# Fitting an antibody to a YCII-related domain

A lone tryptophan sits in a helix of today's target, a YCII-related domain-containing protein, at a site that also holds valines, serines and acidic side chains. What should an antibody Fv offer such a surface?

Here is the target: MHIIFLRFGSNRAQASEHAAAHLQWIQQGISSGVFLLAGSLDQAQGGVVLATGIDRAEIERVVAEDPFVAHGIVDAEIRSITPARMAEGMAALLRDVDESAAAG

And here is our starting binder: VH: EVQLVQSGAEVKKPGSSVKVSCKASGGTFSNYAYSWVRQAPGQGLEWMGGIFPLLGTTNYAQKFQGRVTITADESTSTAYMELSSLRSEDTAVYYCARGLGRYLSAYSWGQGTLVTVSS VL: NFMLTQPHSVSESPGKTVTISCTRSSGKIYWNPVYWYQQRPGSAPTTVIYRNRKRASGVPDRFSGSIDSSSNSASLTISGLKTEDEADYYCQSSDDPGYILVFGGGTKLTVL

Folding the sequences together gives this model.
């Protein structure tokens, strides 16, 4: 599972020019099931995406495709985690990323 | 350990229906996605559709839309595939497969169920 | 709405290495994980690689999977070929995780 922080960077003023393409990138992630959630950080600091289903190497490529990342509108920080405890419904959404959970 | 056990072979007449069962063991039944995949003699694998029982969502390949019904019964840990309006070209081995979670991937496979459609 | 293209057949001698390709026709290969299945004659398929490169339980480490973003393809590589590796091999991916699956056409591996 990956927590992706998309904090506004030096080219923030260009956001309106790329907003439609950025939303298409978000929609692709939601439709593919890679993105579980996309939202805003408090105090207009940028966005956050919660991702699953692919490994660190693949999620780095996915994030590099974000038009906001590609144009320096946001700076991306990816934090990969191994979920340990979660609500029952969440476990079903995350299990396909970990064979050990499927085996047990 | 054996995870998916399917119902036995069937011989059907054209125009009838068949319902194949797939009993799952290991893990919580509703936490996995289940797919149905068929293989005609000498042919490759063909995905028919799948179900994620926890969310109650079903998806069908366009080719089978309107003829296939996929269901699940959590109380018996069993997935079902029903194919209606059978034709001779529906003669195939029908596999169930379980993914690793919400992805309709085929990780664990059932033994297969031969369905023969002949007059 | 995409296809996965595999070579129809490949052959190689025992002890050698073979690579089976799987090319995605549209969409980026790294958005949806690739799985690889082995099917011996008269048997059900078994999973050898899941999530691009992970070996399923009990699969020897001479089996490996990779993806190549530039060619938009996945590869199954089998080193140290054994006669028991003679089988049909299928790749699989999806358009949306949990919604639509697509199999490649399959590759017959002959070990001579």
């Amino acid at each position: 599972m990956h927590i992706i922080f998309l904090r506004f960077g030096s080219n923030r003023a260009q956001a309106s020019e790329h907003a439609a393409a950025h939303l298409q990138w978000i929609q692709q992630g939601i439709s593919s099931g890679v993105f579980l959630l996309a939202g805003s950080l408090d105090q207009a600091q940028g966005g956050v995406v919660l991702a699953t289903g692919i490994d660190r190497a693949e999620i780095e490529r996915v994030v590099a495709e974000d038009p906001f990342v590609a144009h320096g509108i946001v700076d991306a920080e990816i934090r990969s985690i191994t979920p340990a405890r979660m609500a029952e419904g969440m476990a079903a959404l995350l299990r396909d990323v970990d064979e050990s959970a499927a085996a047990g | 350990e054996v995870q998916l056990v399917q119902s036995g072979a069937e011989v059907k007449k054209p125009g009838s229906s068949v319902k194949v069962s797939c009993k799952a063991s290991g893990g919580t039944f509703s936490n996995y996605a289940y797919s149905w995949v068929r293989q005609a003699p000498g042919q490759g694998l063909e995905w028919m559709g799948g179900i994620f029982p926890l969310l109650g969502t079903t998806n069908y390949a366009q080719k089978f839309q309107g003829r296939v019904t996929i269901t699940a019964d959590e109380s018996t840990s069993t997935a079902y595939m029903e194919l209606s309006s059978l034709r001779s070209e529906d003669t195939a081995v029908y596999y169930c497969a379980r993914g690793l979670g919400r992805y309709l991937s085929a990780y664990s496979w059932g033994q297969g169920t031969l369905v023969t459609v002949s007059s | 709405n995409f296809m996965l293209t595999q070579p129809h057949s490949v052959s190689e001698s025992p002890g050698k290495t073979v690579t089976i390709s799987c090319t995605r026709s549209s969409g980026k290969i790294y958005w949806n994980p690739v799985y690889w299945y082995q099917q011996r004659p008269g048997s059900a398929p078994t999973t050898v690689i899941y999530r691009n490169r992970k070996r399923a339980s009990g699969v020897p480490d001479r089996f490996s999977g990779s993806i190549d973003s530039s060619s938009n393809s996945a590869s199954l590589t089998i080193s140290g070929l054994k006669t028991e590796d003679e089988a049909d091999y299928y790749c699989q991916s999806s358009d949306d995780p949990g919604y639509i699956l697509v199999f490649g056409g399959g590759t017959k591996l002959t070990v001579l």

All the structures and binding changes we discuss come from computation, and none is confirmed by measurement. Binder residues carry a VH or VL label and are numbered sequentially along each chain; unlabelled residues belong to the target. We compare each variant with the current lead, initially the starting design.

## 1. VL W31P and VL Y50F

VL Trp31 lies against the target's Trp25, Gln28, Gly29, Val34 and Val62 and hydrogen-bonds to Glu65, while framework VL Tyr50 has no steady partner. With these substitutions, the binder is expected to bind less tightly.

No reliable pose emerges, but proline probably cannot cover the surface that an indole ring does. We keep the starting design.

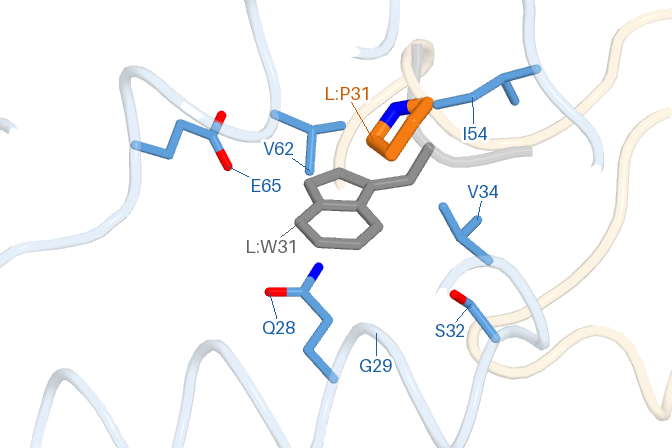
VL W31P is laid onto the earlier pose near Gln28, Val34 and Val62, with the old side chain gray, the new one orange and target residues blue. In every panel, a dashed line is a polar contact in that particular model; the description keeps to bonds found in a majority of the models.

## 2. VL Y50I and VL R53G

VL Tyr50 makes no lasting contact, whereas VL Arg53, in CDR-L2, forms salt bridges with Asp55 and Glu58. Swapped into the current lead, this pair is predicted to impair binding severely.

The pose is uncertain, though glycine plausibly leaves those acids without a partner. Neither substitution stays.

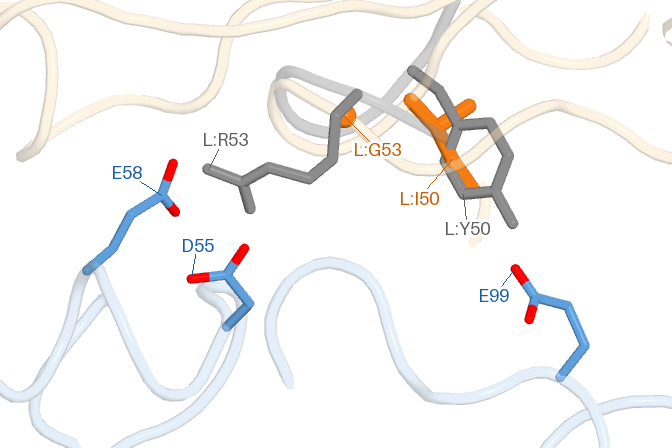
VL R53G and VL Y50I appear with Asp55, Glu58 and Glu99.

## 3. VH Y107R and VL G98P

VH Tyr107, in CDR-H3, rests on Glu99, and VL Gly98, in CDR-L3, has no regular contact. Against the current lead, these substitutions are predicted to give a better binder, so both go forward.

VH Arg107 only grazes Glu99, VL Pro98 finds no partner, and VH Arg102 loses its Gly33 hydrogen bond and Leu93 packing. The contacts do not explain the gain; charge attraction or a stiffer loop might.

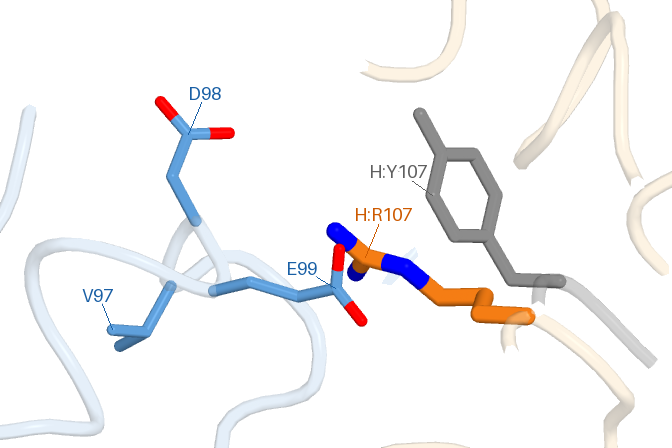
VH Y107R is shown beside Val97, Asp98 and Glu99.

## 4. VH L100F and VH R102E

In CDR-H3, VH Leu100 touches the target's Val97 and Ala102, and VH Arg102 bonds to Ala92, backbone to backbone. The computed verdict on this variant is detrimental, and we set it aside.

VH Phe100 reaches Ala91, Ala92, Glu99 and Ala102, and VH Glu102 keeps the backbone bond. Elsewhere, VL Trp31 loses packing against Trp25 and Glu65. Reversing a positive charge may be costly at this acidic site.

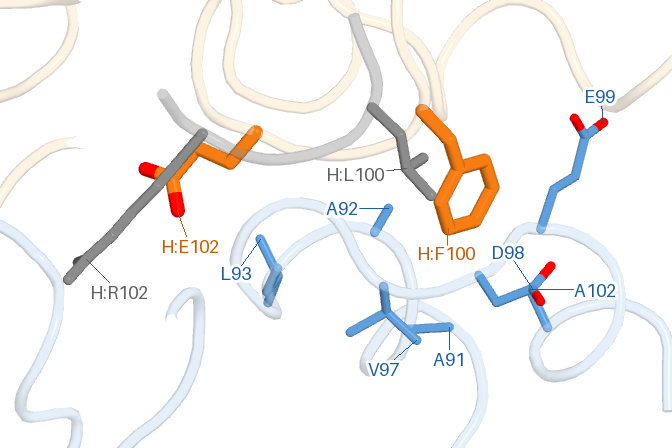
VH L100F and VH R102E appear with Ala91, Ala92, Val97 and Glu99.

## 5. VH R107Y and VL W31R

VH Arg107 skims Glu99, while VL Trp31 covers the patch around Trp25, Val34 and Phe35. In our computational screen, this pair is predicted to weaken binding greatly.

We get no trustworthy pose. Since the starting design accommodates VH Tyr107, suspicion falls on placing charged VL Arg31 against a largely nonpolar patch. The current lead stands.

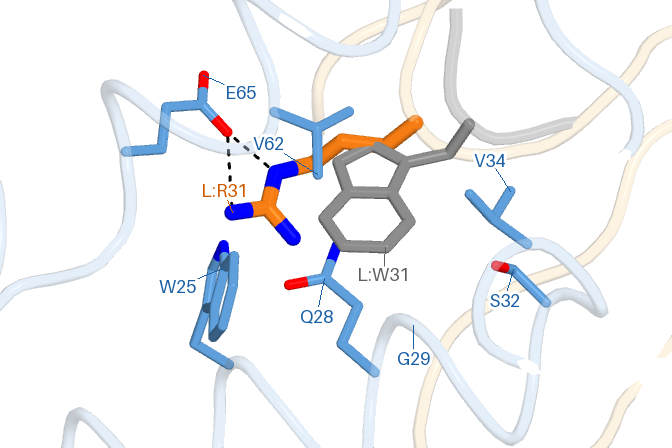
VL W31R is shown among Trp25, Gln28, Val34 and Val62.

## 6. VL W31F and VL D96Q

VL Trp31 occupies that same patch, and VL Asp96, in CDR-L3, touches Ser31 and Ser32, bonding to the latter's backbone. With these substitutions, the binder is expected to bind far less tightly, so we drop them.

Without a dependable pose, we can only infer that phenylalanine is too small for its patch, or glutamine too long beside the serines.

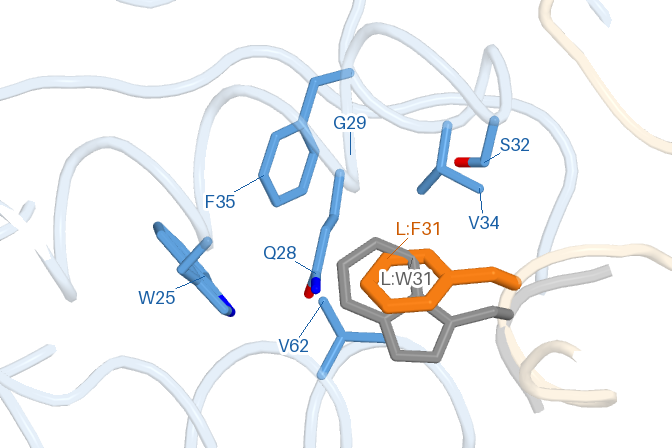
VL W31F appears with Trp25, Val34, Phe35 and Val62.

## 7. VH Y103R and VL Y30K

VH Tyr103 contacts Ser32, Gly33 and Arg95 and hydrogen-bonds to the Gly33 backbone. VL Tyr30, in CDR-L1, lies along helical Glu58, Arg61, Val62 and Glu65, bonding to the last. Introduced into the current lead, the pair sharply impairs predicted binding.

No convincing pose results. Each substitution trades a ring for a positive charge near a target arginine, which could spoil packing and add repulsion. We keep neither.

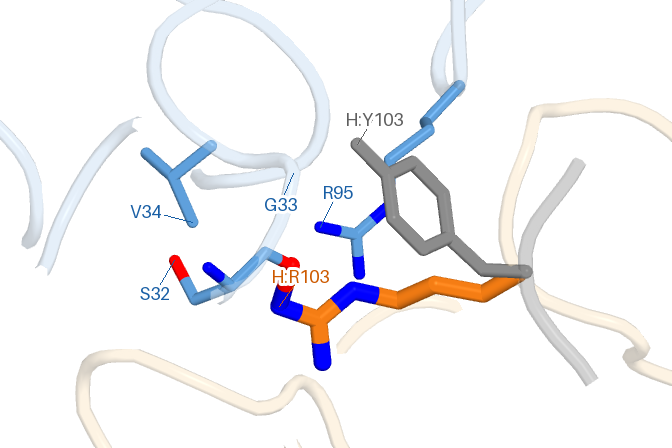
VH Y103R is shown with Ser32, Gly33, Val34 and Arg95.

## 8. VH Y103F and VL D96S

VH Tyr103 and VL Asp96 hydrogen-bond to the backbone at Gly33 and Ser32, respectively. Against the current lead, this variant is predicted to be a better binder, and it takes over.

VH Phe103 keeps the packing without the hydrogen bond, while VH Arg102 regains its bond to Gly33. VL Ser96 bonds to the backbones of Ser31 and Ser32. A small hydroxyl may suit this helix end, although either substitution could supply the gain.

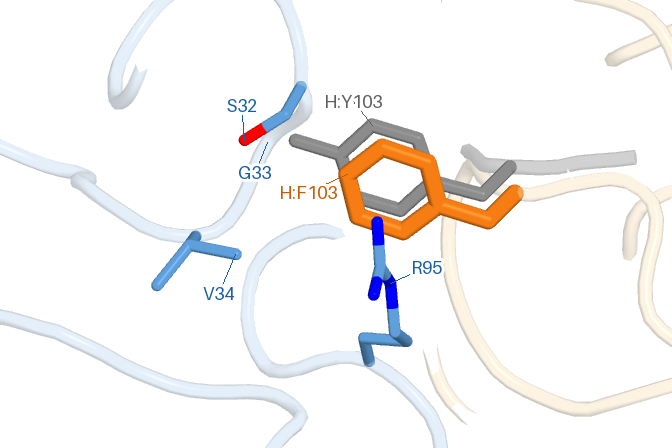
VH Y103F appears beside Ser32, Gly33 and Arg95.

## 9. VH R102Y and VL S96M

VH Arg102 bonds to the backbone at Gly33 and Ala92, as VL Ser96 does at Ser31 and Ser32. Here the computed verdict is strongly detrimental.

VH Tyr102 retains only the Ala92 link, and VL Met96 touches the serines without bonding. Lost hydrogen bonds along this stretch are a likely cause, and the current lead stays.

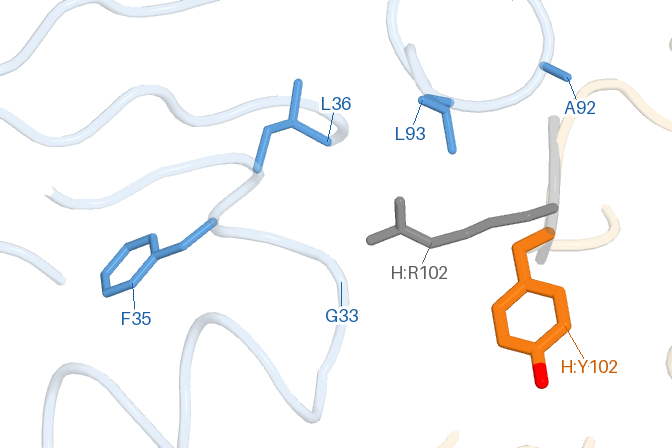
VH R102Y is shown with Gly33, Phe35, Ala92 and Leu93.

## 10. VL Y30E and VL R51T

VL Tyr30 lines the helix bearing Glu65. VL Arg51, in CDR-L2, pairs with Asp55 and bonds to the backbones of Gly53 and Asp96. Our screen predicts that these substitutions weaken binding, so we leave them behind.

VL Glu30 touches Glu58 and sits near Glu65, where repulsion seems likely. VL Thr51 still reaches Gly53 and Asp96, but neither it nor VL Lys54 now pairs with Asp55.

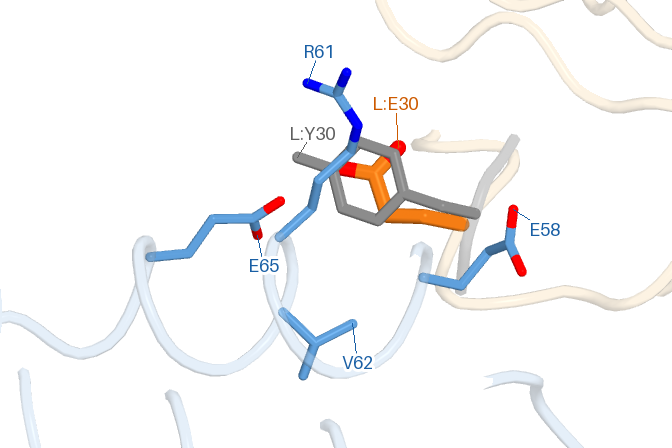
VL Y30E appears alongside Glu58, Arg61, Val62 and Glu65.

## 11. VH L54W and VL R53K

VH Leu54, in CDR-H2, brushes Ala92, and VL Arg53 bridges Asp55 and Glu58. With this pair, the binder is expected to hold less tightly.

VH Trp54 finds no steady contact. VL Lys53 pairs with Asp55 alone, and VL Arg51 loses its salt bridge. Arginine's broad head may span the acids better than lysine's compact one. We keep the current lead.

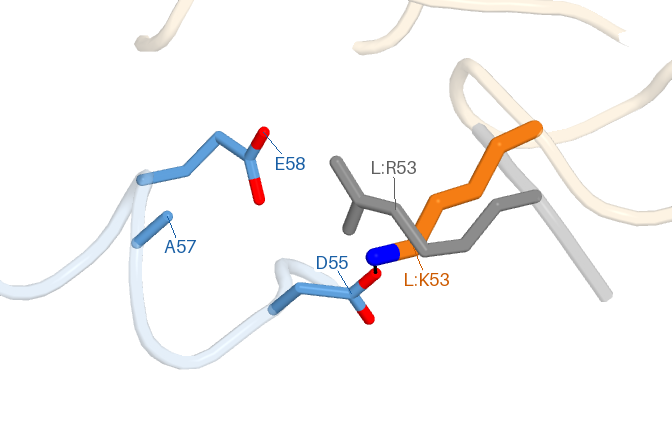
VL R53K is shown with Asp55, Ala57 and Glu58.

## 12. VH G101Y and VL R51S

VH Gly101 lightly touches Ala91 and Ala92, while VL Arg51 engages Gly53, Asp55 and Asp96. Placed in the current lead, these substitutions are predicted to impair binding heavily, and neither stays.

VH Tyr101 rests on Ala92 and Leu93, but VL Ser51 makes only glancing contacts, and VH Arg102 loses its Gly33 bond. Replacing glycine may distort CDR-H3, compounding the loss of the long VL side chain.

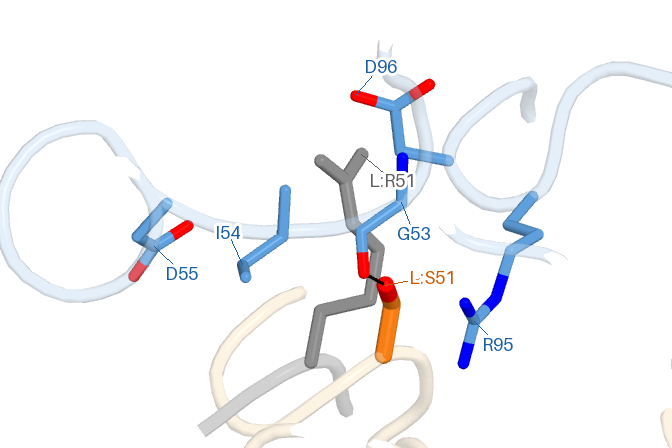
VL R51S appears with Gly53, Ile54, Asp55 and Asp96.

## 13. VL Y30H and VL N32Y

VL Tyr30 spans Glu58 to Glu65, and nearby VL Asn32 hardly reaches Ser32. Relative to the current lead, we predict a better binder, and both substitutions go forward.

VL His30 preserves the Glu65 hydrogen bond, while VL Tyr32 bonds to Gln28 and leans on Ser32. VL Lys28 gains a salt bridge to Glu65 as VL Trp31 loses its bond there. Broader coverage by CDR-L1 may explain the pair's advantage.

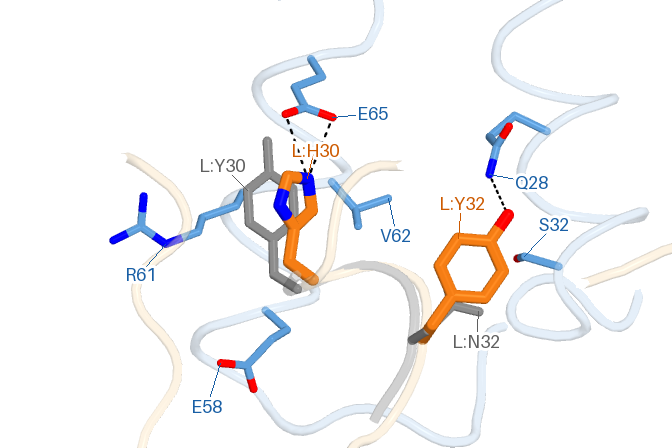
VL Y30H and VL N32Y are shown with Gln28, Ser32, Arg61 and Glu65.

## 14. VL W31Y and VL K54L

VL Trp31 still covers the Trp25 patch, and VL Lys54 pairs with Asp55. The modelled verdict is detrimental, so the current lead remains.

VL Tyr31 keeps Gln28, Val34 and Val62 but misses Trp25, Gly29 and Phe35, and VL Leu54 has no stable contact. The smaller ring, the missing charge or both could be responsible.

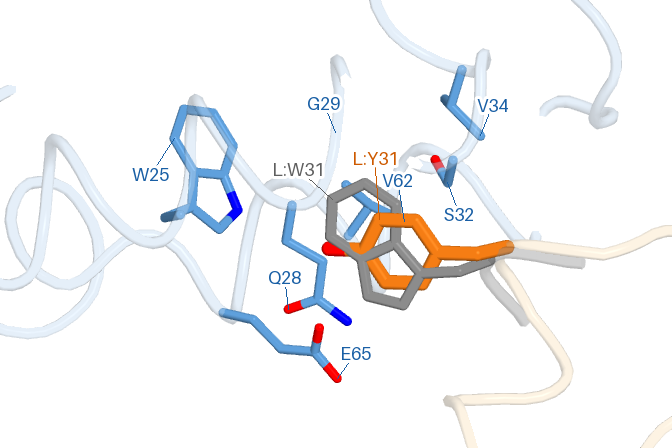
VL W31Y appears among Trp25, Gln28, Ser32 and Val34.

## 15. VL Y50N and VL R53T

VL Tyr50 just grazes Asp96, while VL Arg53 holds Asp55 and Glu58. In our screen, the pair is predicted to weaken binding.

VL Asn50 has no lasting partner, and VL Thr53 scarcely reaches Asp55. Lost salt bridges again offer the simplest reading, and we pass over this variant.

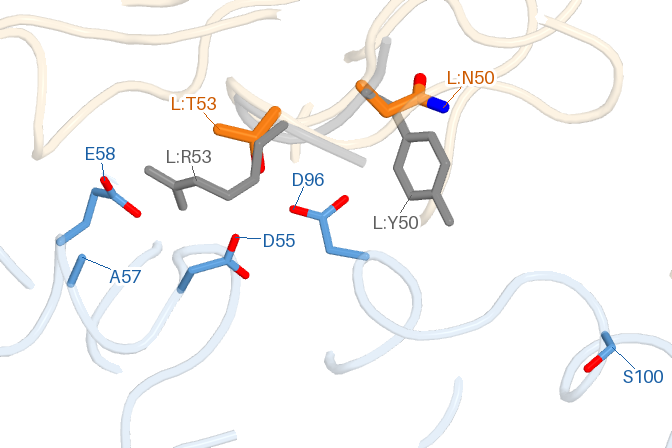
VL R53T and VL Y50N are shown with Asp55, Glu58 and Asp96.

## 16. VH L100Y and VH F103M

VH Leu100 now skims Arg95, Asp96 and Glu99, and VH Phe103 sits on Gly33. With these substitutions, the binder is expected to bind about as tightly.

VH Tyr100 meets Ala91, Ala92 and Val97, while VH Met103 moves to Asp96. This looks like an even trade in packing, and we retain the current lead.

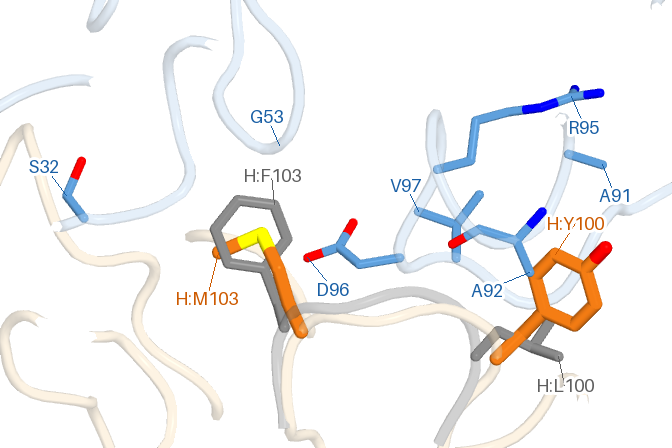
VH L100Y and VH F103M appear with Ala91, Ala92, Asp96 and Val97.

## 17. VH L100Y and VL R51L

VH Leu100 has those same faint contacts, and VL Arg51 by now only rests against Asp96. Swapped into the current lead, this pair leaves predicted binding essentially unaltered and is not adopted.

VH Tyr100 touches the target's Ala91, Ala92 and Ala102, and VL Leu51 meets Gly53, Arg95 and Asp96. With no salt bridge left at that position to replace, leucine's bulk may suffice.

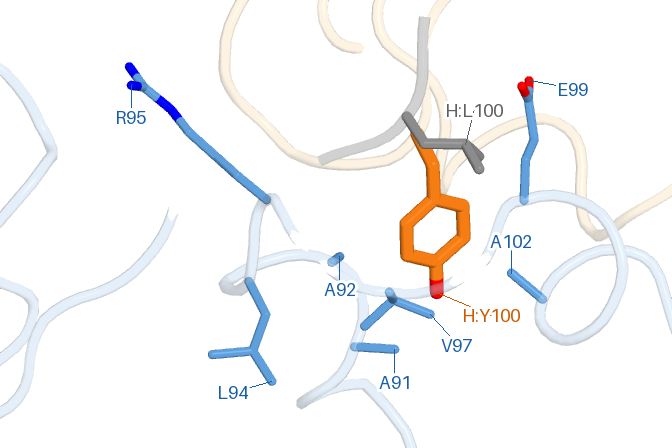
VH L100Y is shown near the target's Ala91, Ala92 and Ala102.

## 18. VL H30K and VL Y99L

VL His30 lies on Glu58, Arg61 and Glu65, bonding to the last, while VL Tyr99 has no steady contact. The computed verdict is strongly detrimental, and we keep neither substitution.

VL Lys30 touches Val62 and forms a salt bridge with Glu65, yet leaves Glu58 and Arg61. VL Leu99 stays unengaged. A new charge pair may not repay lost ring packing, though a change in CDR-L3 shape could also matter.

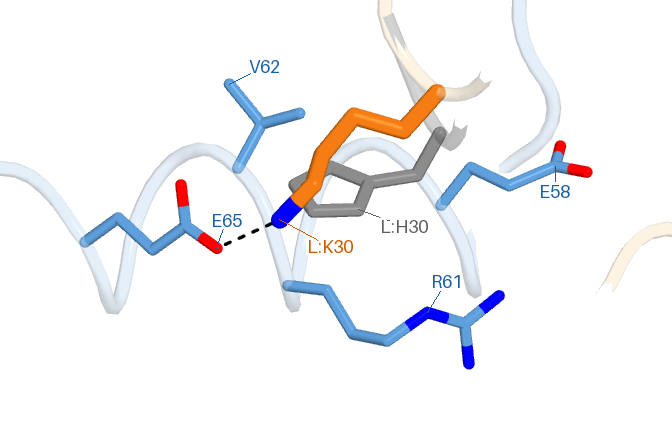
VL H30K appears with Glu58, Arg61, Val62 and Glu65.

## What this target wants

Our best design overall is variant 13: VH: EVQLVQSGAEVKKPGSSVKVSCKASGGTFSNYAYSWVRQAPGQGLEWMGGIFPLLGTTNYAQKFQGRVTITADESTSTAYMELSSLRSEDTAVYYCARGLGRFLSARSWGQGTLVTVSS VL: NFMLTQPHSVSESPGKTVTISCTRSSGKIHWYPVYWYQQRPGSAPTTVIYRNRKRASGVPDRFSGSIDSSSNSASLTISGLKTEDEADYYCQSSDSPPYILVFGGGTKLTVL

It carries VH Y103F and Y107R with VL Y30H, N32Y, D96S and G98P. It is predicted to bind far better than the start, with moderate confidence in the modelled interface.

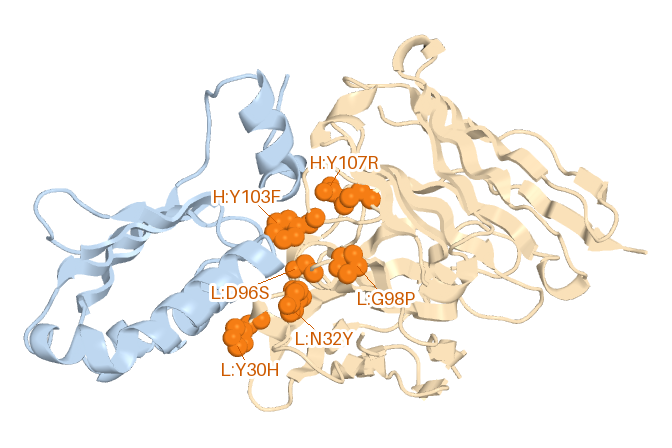
The final complex shows the target in pale blue and the binder in pale orange, with side chains that differ from the start as orange spheres.

Because substitutions come in pairs, our lessons about single positions are inferences. The predictions favor an interface carried mainly by VL, with tryptophan at VL 31 covering the Trp25 patch and arginine at VL 53 spanning Asp55 and Glu58. Around these, they favor hydrogen-bonding rings at VL 30 and VL 32, and a small serine at VL 96 against the backbone near Ser32.

In CDR-H3, the favored design has VH Gly101, VH Arg102, VH Phe103 on Gly33 and VH Arg107 beside Glu99. There appears to be some latitude at VH 100, VH 103 and VL 51, provided packing survives.

The predictions argue against shrinking VL Trp31, replacing VL Arg53 even with lysine, lengthening VL Ser96, or putting short polar residues at VL 51. And although the site is acidic, they disfavor trading the rings at VL 30 or VL 31 for a positive charge.